# Side-chain swaps in a nanobody against a Pseudomonadota toxin

Target, a toxin or toxin domain from Pseudomonadota: MKDGLFEYDPEKDAANRLKHGLSLEVARRIDWNHVTVIPDRRHDYQEPRYQIYGKVLDRLHVLIVTPRGGVLRIISLRKANRREVIQYG

Starting nanobody (VHH): EVQLVESGGGLVQAGGFLRLSCELRGSTFSDRSRAWFRQAPGKEREFVAGMGEITLYSEFVKGRFTISRDNAKSTVYLQMSSLKPEDTAIYFCARISGRIIDVESDQYDYWGRGTQVTVSS

Folding the sequences together gives this model.
Amino acid sequence: MKDGLFEYDPEKDAANRLKHGLSLEVARRIDWNHVTVIPDRRHDYQEPRYQIYGKVLDRLHVLIVTPRGGVLRIISLRKANRREVIQYG
Amino acid sequence: EVQLVESGGGLVQAGGFLRLSCELRGSTFSDRSRAWFRQAPGKEREFVAGMGEITLYSEFVKGRFTISRDNAKSTVYLQMSSLKPEDTAIYFCARISGRIIDVESDQYDYWGRGTQVTVSS
Repeated sequence: MKDGLFEYDPEKDAANRLKHGLSLEVARRIDWNHVTVIPDRRHDYQEPRYQIYGKVLDRLHVLIVTPRGGVLRIISLRKANRREVIQYG
Repeated sequence: EVQLVESGGGLVQAGGFLRLSCELRGSTFSDRSRAWFRQAPGKEREFVAGMGEITLYSEFVKGRFTISRDNAKSTVYLQMSSLKPEDTAIYFCARISGRIIDVESDQYDYWGRGTQVTVSS
């Protein structure tokens, strides 16, 4: 496991803390050996975005990410809702 | 010359099990990331599972398929369980030189010839 595998914009981190109560640093605590990936096609993004479902300890979280130059850029992170836990948990 | 050789495909009843193997031969590159894709007739090639610095599974196979590796043999495995007719496809192994796998097939630089998996009801 190597430093620099994940990155995020400080402004996105601040917005995520305000909106969801979580720092984007929480992404480093995800169990990245057991994640589910879904293309995020809800909008016409200029760059590809993916939903990542993964657990911190025993609690399912959802990340929006985009790959950039061999690393993952974390755009947002929140706890999964009940429906998502049933489906992806 | 880099070569990816898939094996382990076949015909199996619904609910059954298969293990696919992907051996990397002749590589002068770092073996960072390897992934399985599948293609059913008339459909686009779709991501199944990949293993690099992180491990990703598609939503269609989560909980049923497990990817693993044996570095001594330069081999990556896909253990398939609870197989369904909709899993019927040619399964391709692909290699990307980066640390992180990608779900988009156009990011991969080497591809195997594929192994057929057929799941009967």

The site covered a target strand (Val35 to Pro39) and its neighbours, including Leu5, Trp32, Tyr50, Tyr88 and the stretch from Pro67 to Leu72. The nanobody's CDR2 paired with that strand through backbone hydrogen bonds, while CDR3 lay against target Leu5, Tyr50 and Leu72.

All structures and outcomes here came from computer prediction, and none from experiment. Residues are numbered sequentially along each chain, without an antibody scheme. Every swap was made in the binder and judged against the template, the best design up to that point.

## 1. p.Thr55Tyr

Thr55 in CDR2 formed a backbone hydrogen bond with target Trp32 and rested on Asn33. With tyrosine there, the modelled interface deteriorated sharply. No reliable pose emerged, so the contacts offered no explanation.

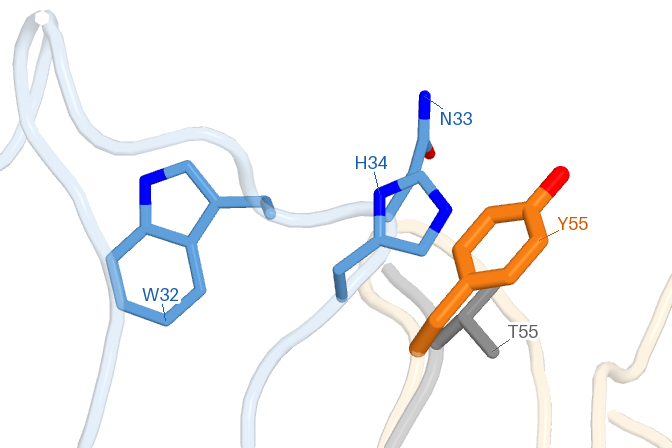
p.Thr55Tyr beside target Trp32, Asn33 and His34, with the old side chain gray, the new one orange and target residues blue. Each close-up shows one of several predicted models, with close polar atoms joined by dashes; the text follows the consensus of the predictions, so the two can differ.

## 2. p.Ser58Asp, p.Arg99Thr and p.Glu104Pro

Arg99 hydrogen-bonded to the backbone of target Asp3 and lay on Leu5. Ser58 only grazed target Thr36 and Val37, as Glu104 did Tyr50. Predicted affinity was much lower, and the binding mode was uncertain. Threonine's shorter reach or proline's rigidity may have contributed.

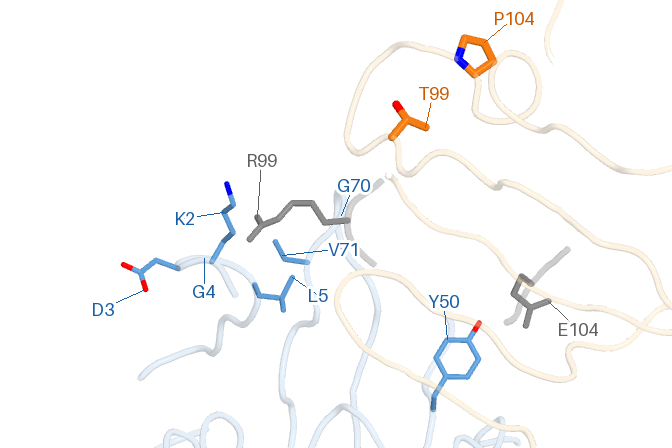
p.Arg99Thr and p.Glu104Pro, overlaid on the template pose near target Asp3, Leu5 and Tyr50.

## 3. p.Thr55Tyr, p.Leu56Met and p.Glu104Asp

Thr55 contacted target Trp32 and Asn33, Leu56 sat on target Val35 and Val37, and Glu104 brushed target Tyr50. The modelled interface improved, and this variant became the template.

The new residues kept the same partners, and binder Ile54 gained contact with target Leu72. Flexible methionine may have let CDR2 settle closer, although its effect was not isolated. Tyr55 had fared badly alone, so its effect apparently depended on the accompanying swaps.

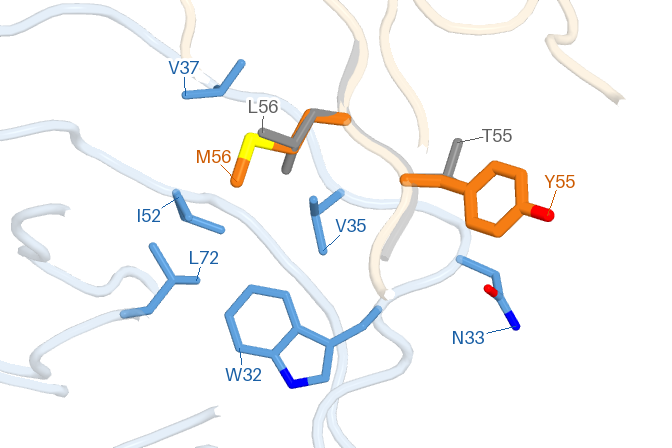
p.Thr55Tyr and p.Leu56Met with target Trp32, Asn33, Val35, Val37 and Leu72.

## 4. p.Glu53Tyr, p.Tyr57Phe and p.Glu59Met

In CDR2, Glu53 contacted target Lys2 and Leu5, Tyr57 paired with the backbone of target Val35 and Val37, and Glu59 lay against target Ile38 and Tyr88. The set was predicted to destabilize the complex severely. It removed polar groups throughout the loop, but with no dependable pose, the cause remained unclear.

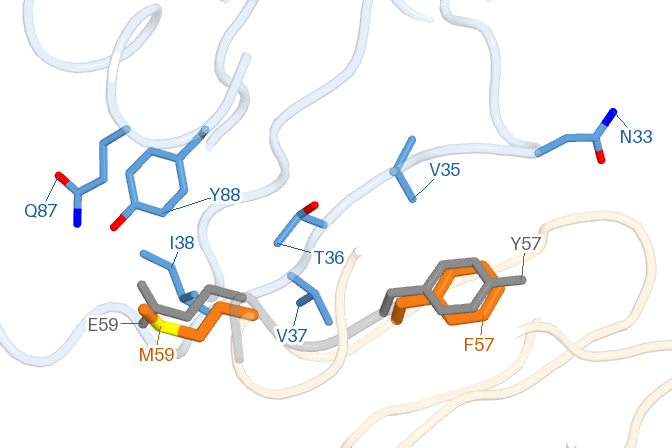
p.Glu59Met and p.Tyr57Phe near target Val35, Val37, Ile38 and Tyr88.

## 5. p.Ile100Val, p.Asp102Ser and p.Val103Met

In CDR3, Ile100 nestled among target Leu5, Gly70, Val71 and Leu72. Asp102 hydrogen-bonded to target Tyr50, and Val103 touched target Val37, Pro39 and Tyr50. These swaps were predicted to be strongly deleterious, leaving the pose unresolved. The smaller valine may have underfilled the hydrophobic space at position 100.

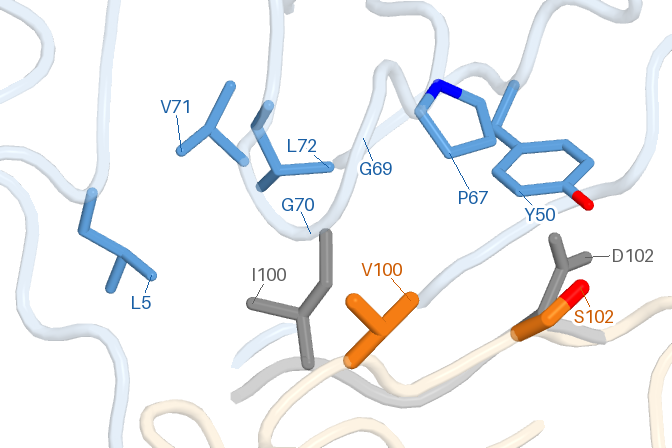
p.Ile100Val and p.Asp102Ser, overlaid on the template pose near target Leu5, Tyr50 and Leu72.

## 6. p.Ile54Glu, p.Tyr55Ile and p.Arg99Tyr

Ile54 packed against target Lys2, Trp32 and Leu72, and Tyr55 met target Trp32 and Asn33. Arg99 bonded to the backbone of target Asp3 and Gly4 and touched Leu5. The modelled interface deteriorated greatly, with no convincing placement. Putting a carboxylate against tryptophan and leucine was one plausible cost.

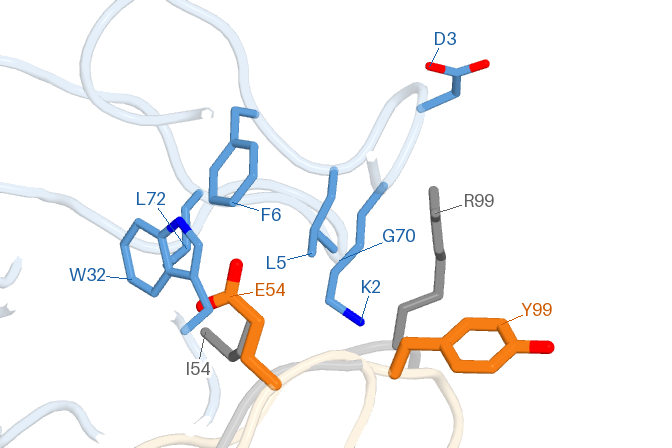
p.Ile54Glu and p.Arg99Tyr, overlaid on the template pose near target Asp3, Trp32 and Leu72.

## 7. p.Glu59Asp, p.Val103Pro and p.Asp104Pro

Glu59 lay on target Ile38 and Tyr88, Val103 covered target Val37, Pro39 and Tyr50, and Asp104 skimmed that same tyrosine. Predicted affinity was far lower, and no pose could be trusted. Consecutive prolines restrict the backbone and may have distorted CDR3.

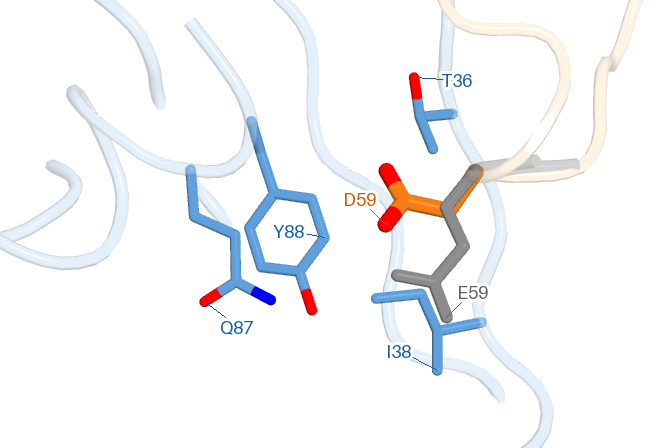
p.Glu59Asp, overlaid on the template pose near target Ile38 and Tyr88.

## 8. p.Arg99Leu

Arg99 reached the target's N-terminal loop, hydrogen-bonding to the Asp3 and Gly4 backbone and resting on Leu5. Leucine was predicted to be highly deleterious.

Leu99 lost these contacts and only grazed target Gly70, while binder Ile54 separated from target Leu72. Arginine combines a long aliphatic stem with a hydrogen-bonding tip, and leucine probably could not match that reach and chemistry.

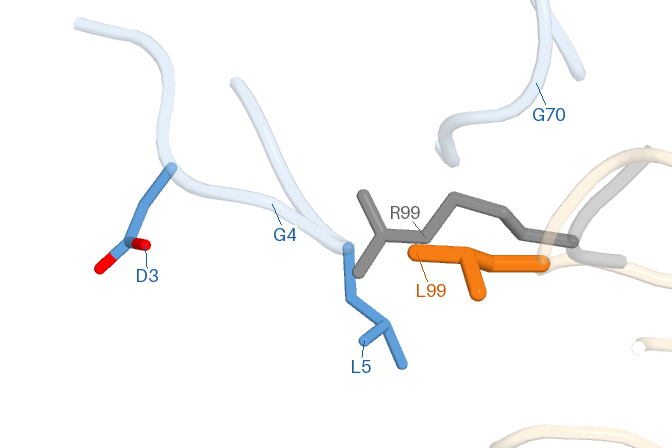
p.Arg99Leu with target Asp3, Gly4, Leu5 and Gly70.

## 9. p.Ser58Lys, p.Ile100Thr and p.Val103Ala

Ser58 lightly touched target Thr36 and Val37. Ile100 occupied the target patch around Leu5 and Leu72, and Val103 the one around Val37 and Tyr50. The modelled interface deteriorated markedly and lacked a credible pose. Removing hydrophobic bulk from both patches may have been responsible.

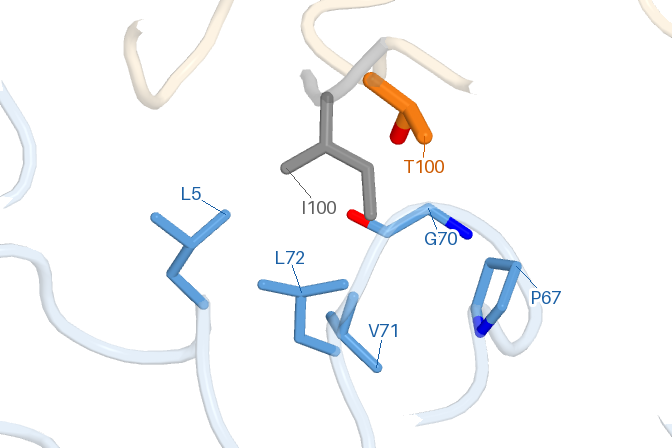
p.Ile100Thr, overlaid on the template pose near target Leu5, Val71 and Leu72.

## 10. p.Glu53Asp, p.Glu59Ser and p.Ile100Asn

Glu53 contacted target Lys2 and Leu5, Glu59 target Ile38 and Tyr88, and Ile100 the target patch around Leu72. Together, the swaps were predicted to destabilize the complex greatly, and the binding mode was undefined. Polar asparagine seemed ill suited to a leucine-lined surface, though the shortened glutamates could also have mattered.

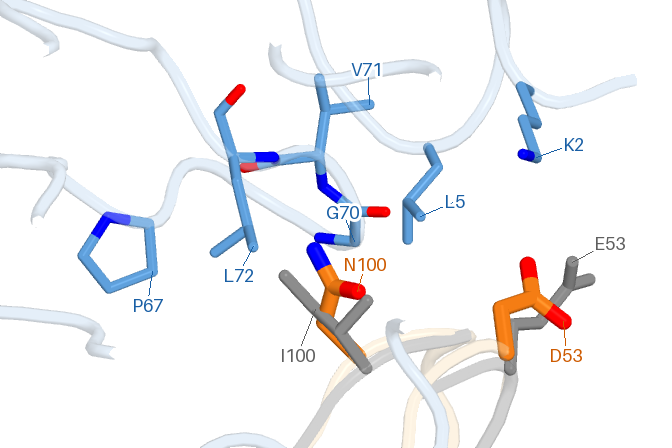
p.Ile100Asn and p.Glu53Asp near target Lys2, Leu5 and Leu72.

## 11. p.Glu59Gln

Glu59 in CDR2 rested against target Ile38 and Tyr88. The swap was predicted to be neutral, so the template was retained. Gln59 kept the contact with target Ile38 and hydrogen-bonded to Tyr88, suggesting that a polar side chain of this length served with or without a charge.

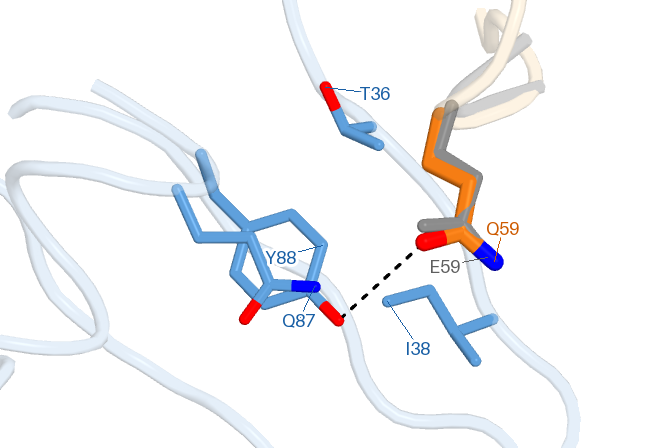
p.Glu59Gln with target Ile38 and Tyr88.

## 12. p.Tyr57Asn, p.Arg99Ser and p.Ile100Pro

Tyr57 paired with the target strand at Val35 and Val37, Arg99 held the target loop from Asp3 to Leu5, and Ile100 filled the target patch around Leu72. Predicted affinity was much lower, with no secure pose. The loss of arginine was a likely contributor, given trial 8.

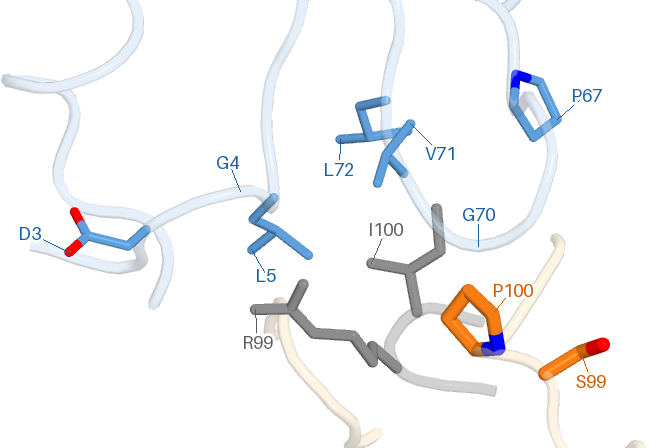
p.Ile100Pro and p.Arg99Ser, overlaid on the template pose near target Asp3, Leu5 and Leu72.

## 13. p.Asp102Tyr

Asp102 in CDR3 touched and hydrogen-bonded to target Tyr50. The swap was predicted to stabilize the complex substantially and was carried into the template.

Tyr102 packed on target Pro67 instead, and binder Glu53 lost contact with target Leu5. Aromatic rings pack well against proline, and this contact, without a charge to desolvate, probably outweighed the lost hydrogen bond.

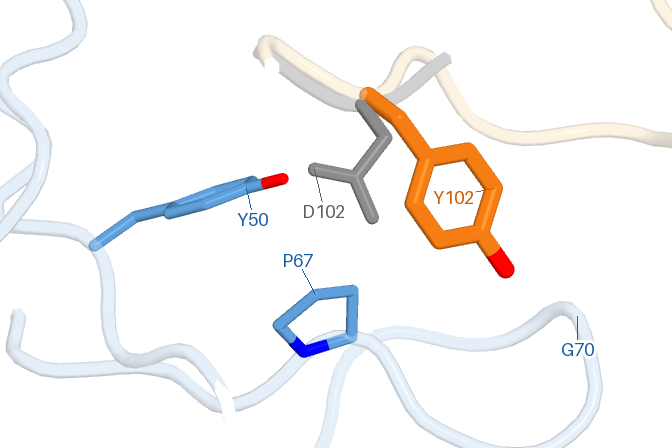
p.Asp102Tyr with target Tyr50, Pro67 and Gly70.

## 14. p.Gly98Phe

Gly98 in CDR3 had no consistent target contact. Predicted affinity was higher with phenylalanine, which joined the template.

Phe98 lay across target Gly69 and Gly70, whose lack of side chains likely left room for a flat ring. Binder Tyr102 gained a hydrogen bond to the target Gly69 backbone, and binder Glu53 returned to target Leu5. Binder Arg99 gave up its bond to target Gly4.

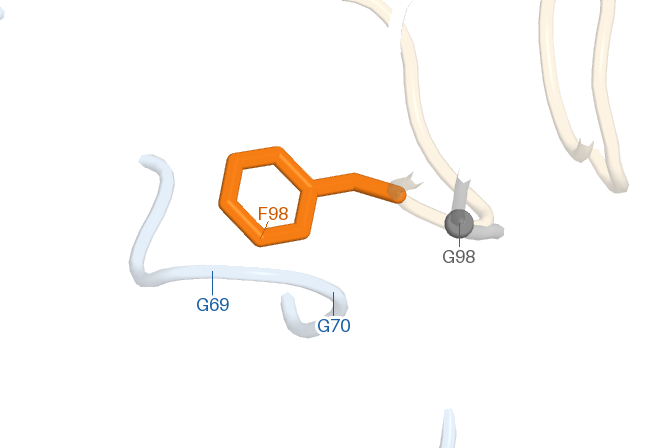
p.Gly98Phe with target Gly69 and Gly70.

## 15. p.Val103Met

Val103 packed on target Val37, Pro39 and Tyr50, with a backbone hydrogen bond to the tyrosine. The modelled interface was about as good with methionine, and the template stood. Met103 preserved these contacts and also reached target Ile38, so the patch appeared to accept extra length without rewarding it.

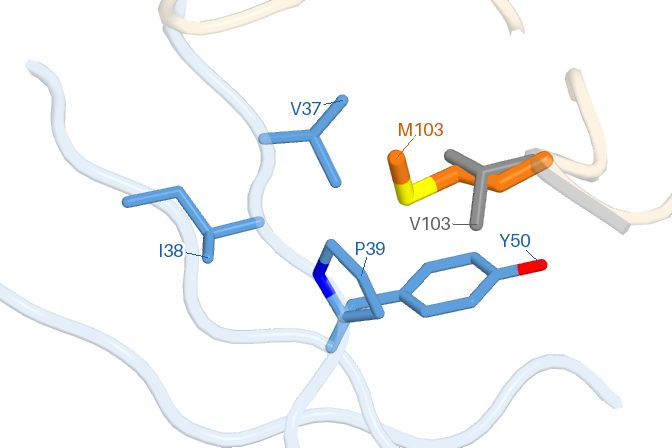
p.Val103Met with target Val37, Ile38, Pro39 and Tyr50.

## 16. p.Glu53Arg

Glu53 in CDR2 had a backbone hydrogen bond to target Lys2 and leaned on Leu5. Reversing its charge left predicted affinity essentially unchanged, and the swap was not adopted.

Arg53 still touched target Leu5, but the Lys2 bond disappeared, as did that between binder Arg99 and target Asp3. Neither bond seemed essential, and the aliphatic stem may have mattered more than the charge.

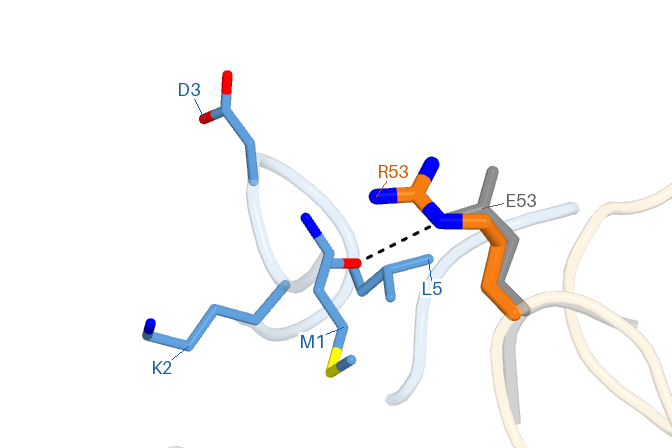
p.Glu53Arg with target Lys2, Asp3 and Leu5.

## 17. p.Val103Leu

Val103 sat on the target surface formed by Val37, Pro39 and Tyr50. Leucine was predicted to be neutral, leaving the template in place.

Leu103 kept the packing and the backbone hydrogen bond, although bonds from binder Glu53 to target Lys2 and from binder Asp104 to target Tyr50 were lost. Like methionine, leucine probably supplied equivalent hydrophobic cover.

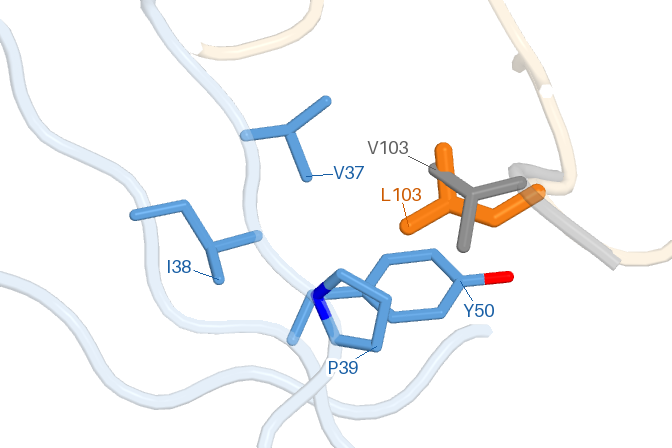
p.Val103Leu with target Val37, Pro39 and Tyr50.

## 18. p.Ile54Leu, p.Ile100Arg and p.Ile101Val

Ile54 contacted target Trp32 and Leu72, Ile100 spanned target Leu5, Pro67 and Gly70 to Leu72, and Ile101 grazed target Tyr50. The combination was predicted to be severely deleterious and gave no reliable pose. A long, charged arginine in the nonpolar patch was the most plausible cause, though it was not tested alone.

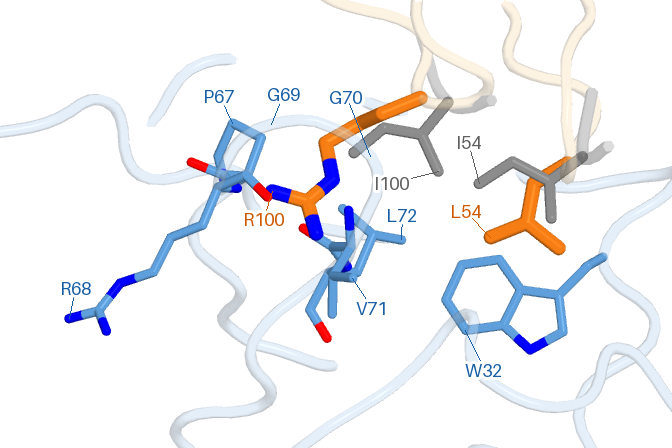
p.Ile100Arg and p.Ile54Leu, overlaid on the template pose near target Trp32, Pro67 and Leu72.

## 19. p.Ile54Ser, p.Tyr57Asp and p.Val103Thr

Ile54 lay on target Trp32 and Leu72, Tyr57 paired with the target strand, and Val103 covered target Val37, Pro39 and Tyr50. The modelled interface deteriorated steeply, and the pose was uncertain. All of these swaps added polarity, probably a poor match for this hydrophobic face.

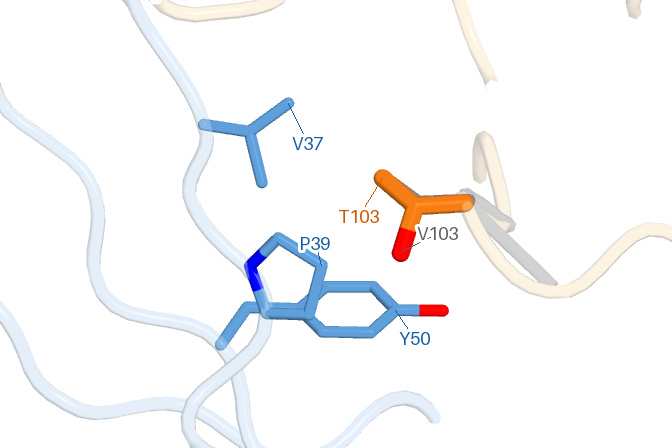
p.Val103Thr, overlaid on the template pose near target Val37, Pro39 and Tyr50.

## The final design and the target's preferences

The best design came from trial 14 and carried p.Thr55Tyr, p.Leu56Met, p.Gly98Phe, p.Asp102Tyr and p.Glu104Asp. Its interface was modelled with confidence, and its predicted affinity was far higher than that of the start.

Final sequence: EVQLVESGGGLVQAGGFLRLSCELRGSTFSDRSRAWFRQAPGKEREFVAGMGEIYMYSEFVKGRFTISRDNAKSTVYLQMSSLKPEDTAIYFCARISFRIIYVDSDQYDYWGRGTQVTVSS

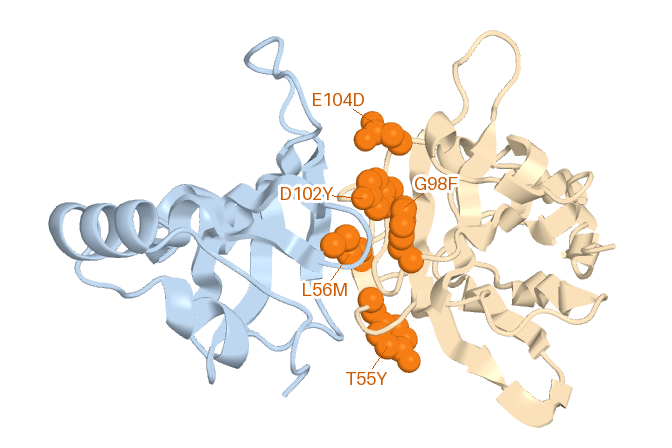
The final complex, with the target pale blue, the binder pale orange and side chains that differ from the start as orange spheres.

The predictions favored a binder whose CDR2 paired with the target backbone through Tyr55 and Tyr57, with hydrophobic Ile54 and Met56 covering target Trp32, Val35, Val37 and Leu72. In CDR3, the clearest gains came from aromatic rings: Tyr102 on target Pro67, and Phe98 over target Gly69 and Gly70. The models also favored Arg99 at the target's N-terminal loop and Ile100 between target Leu5 and Leu72. Binder Asp104 formed a salt bridge with target Arg41, though its contribution was never isolated.

There was latitude at binder position 103 (valine, leucine or methionine), 53 (glutamate or arginine) and 59 (glutamate or glutamine). The predictions argued against replacing Arg99 or introducing Tyr55 alone. They also disfavored polar or charged residues at binder positions 54, 100 and 103, and prolines in CDR3, although that evidence came only from combined swaps.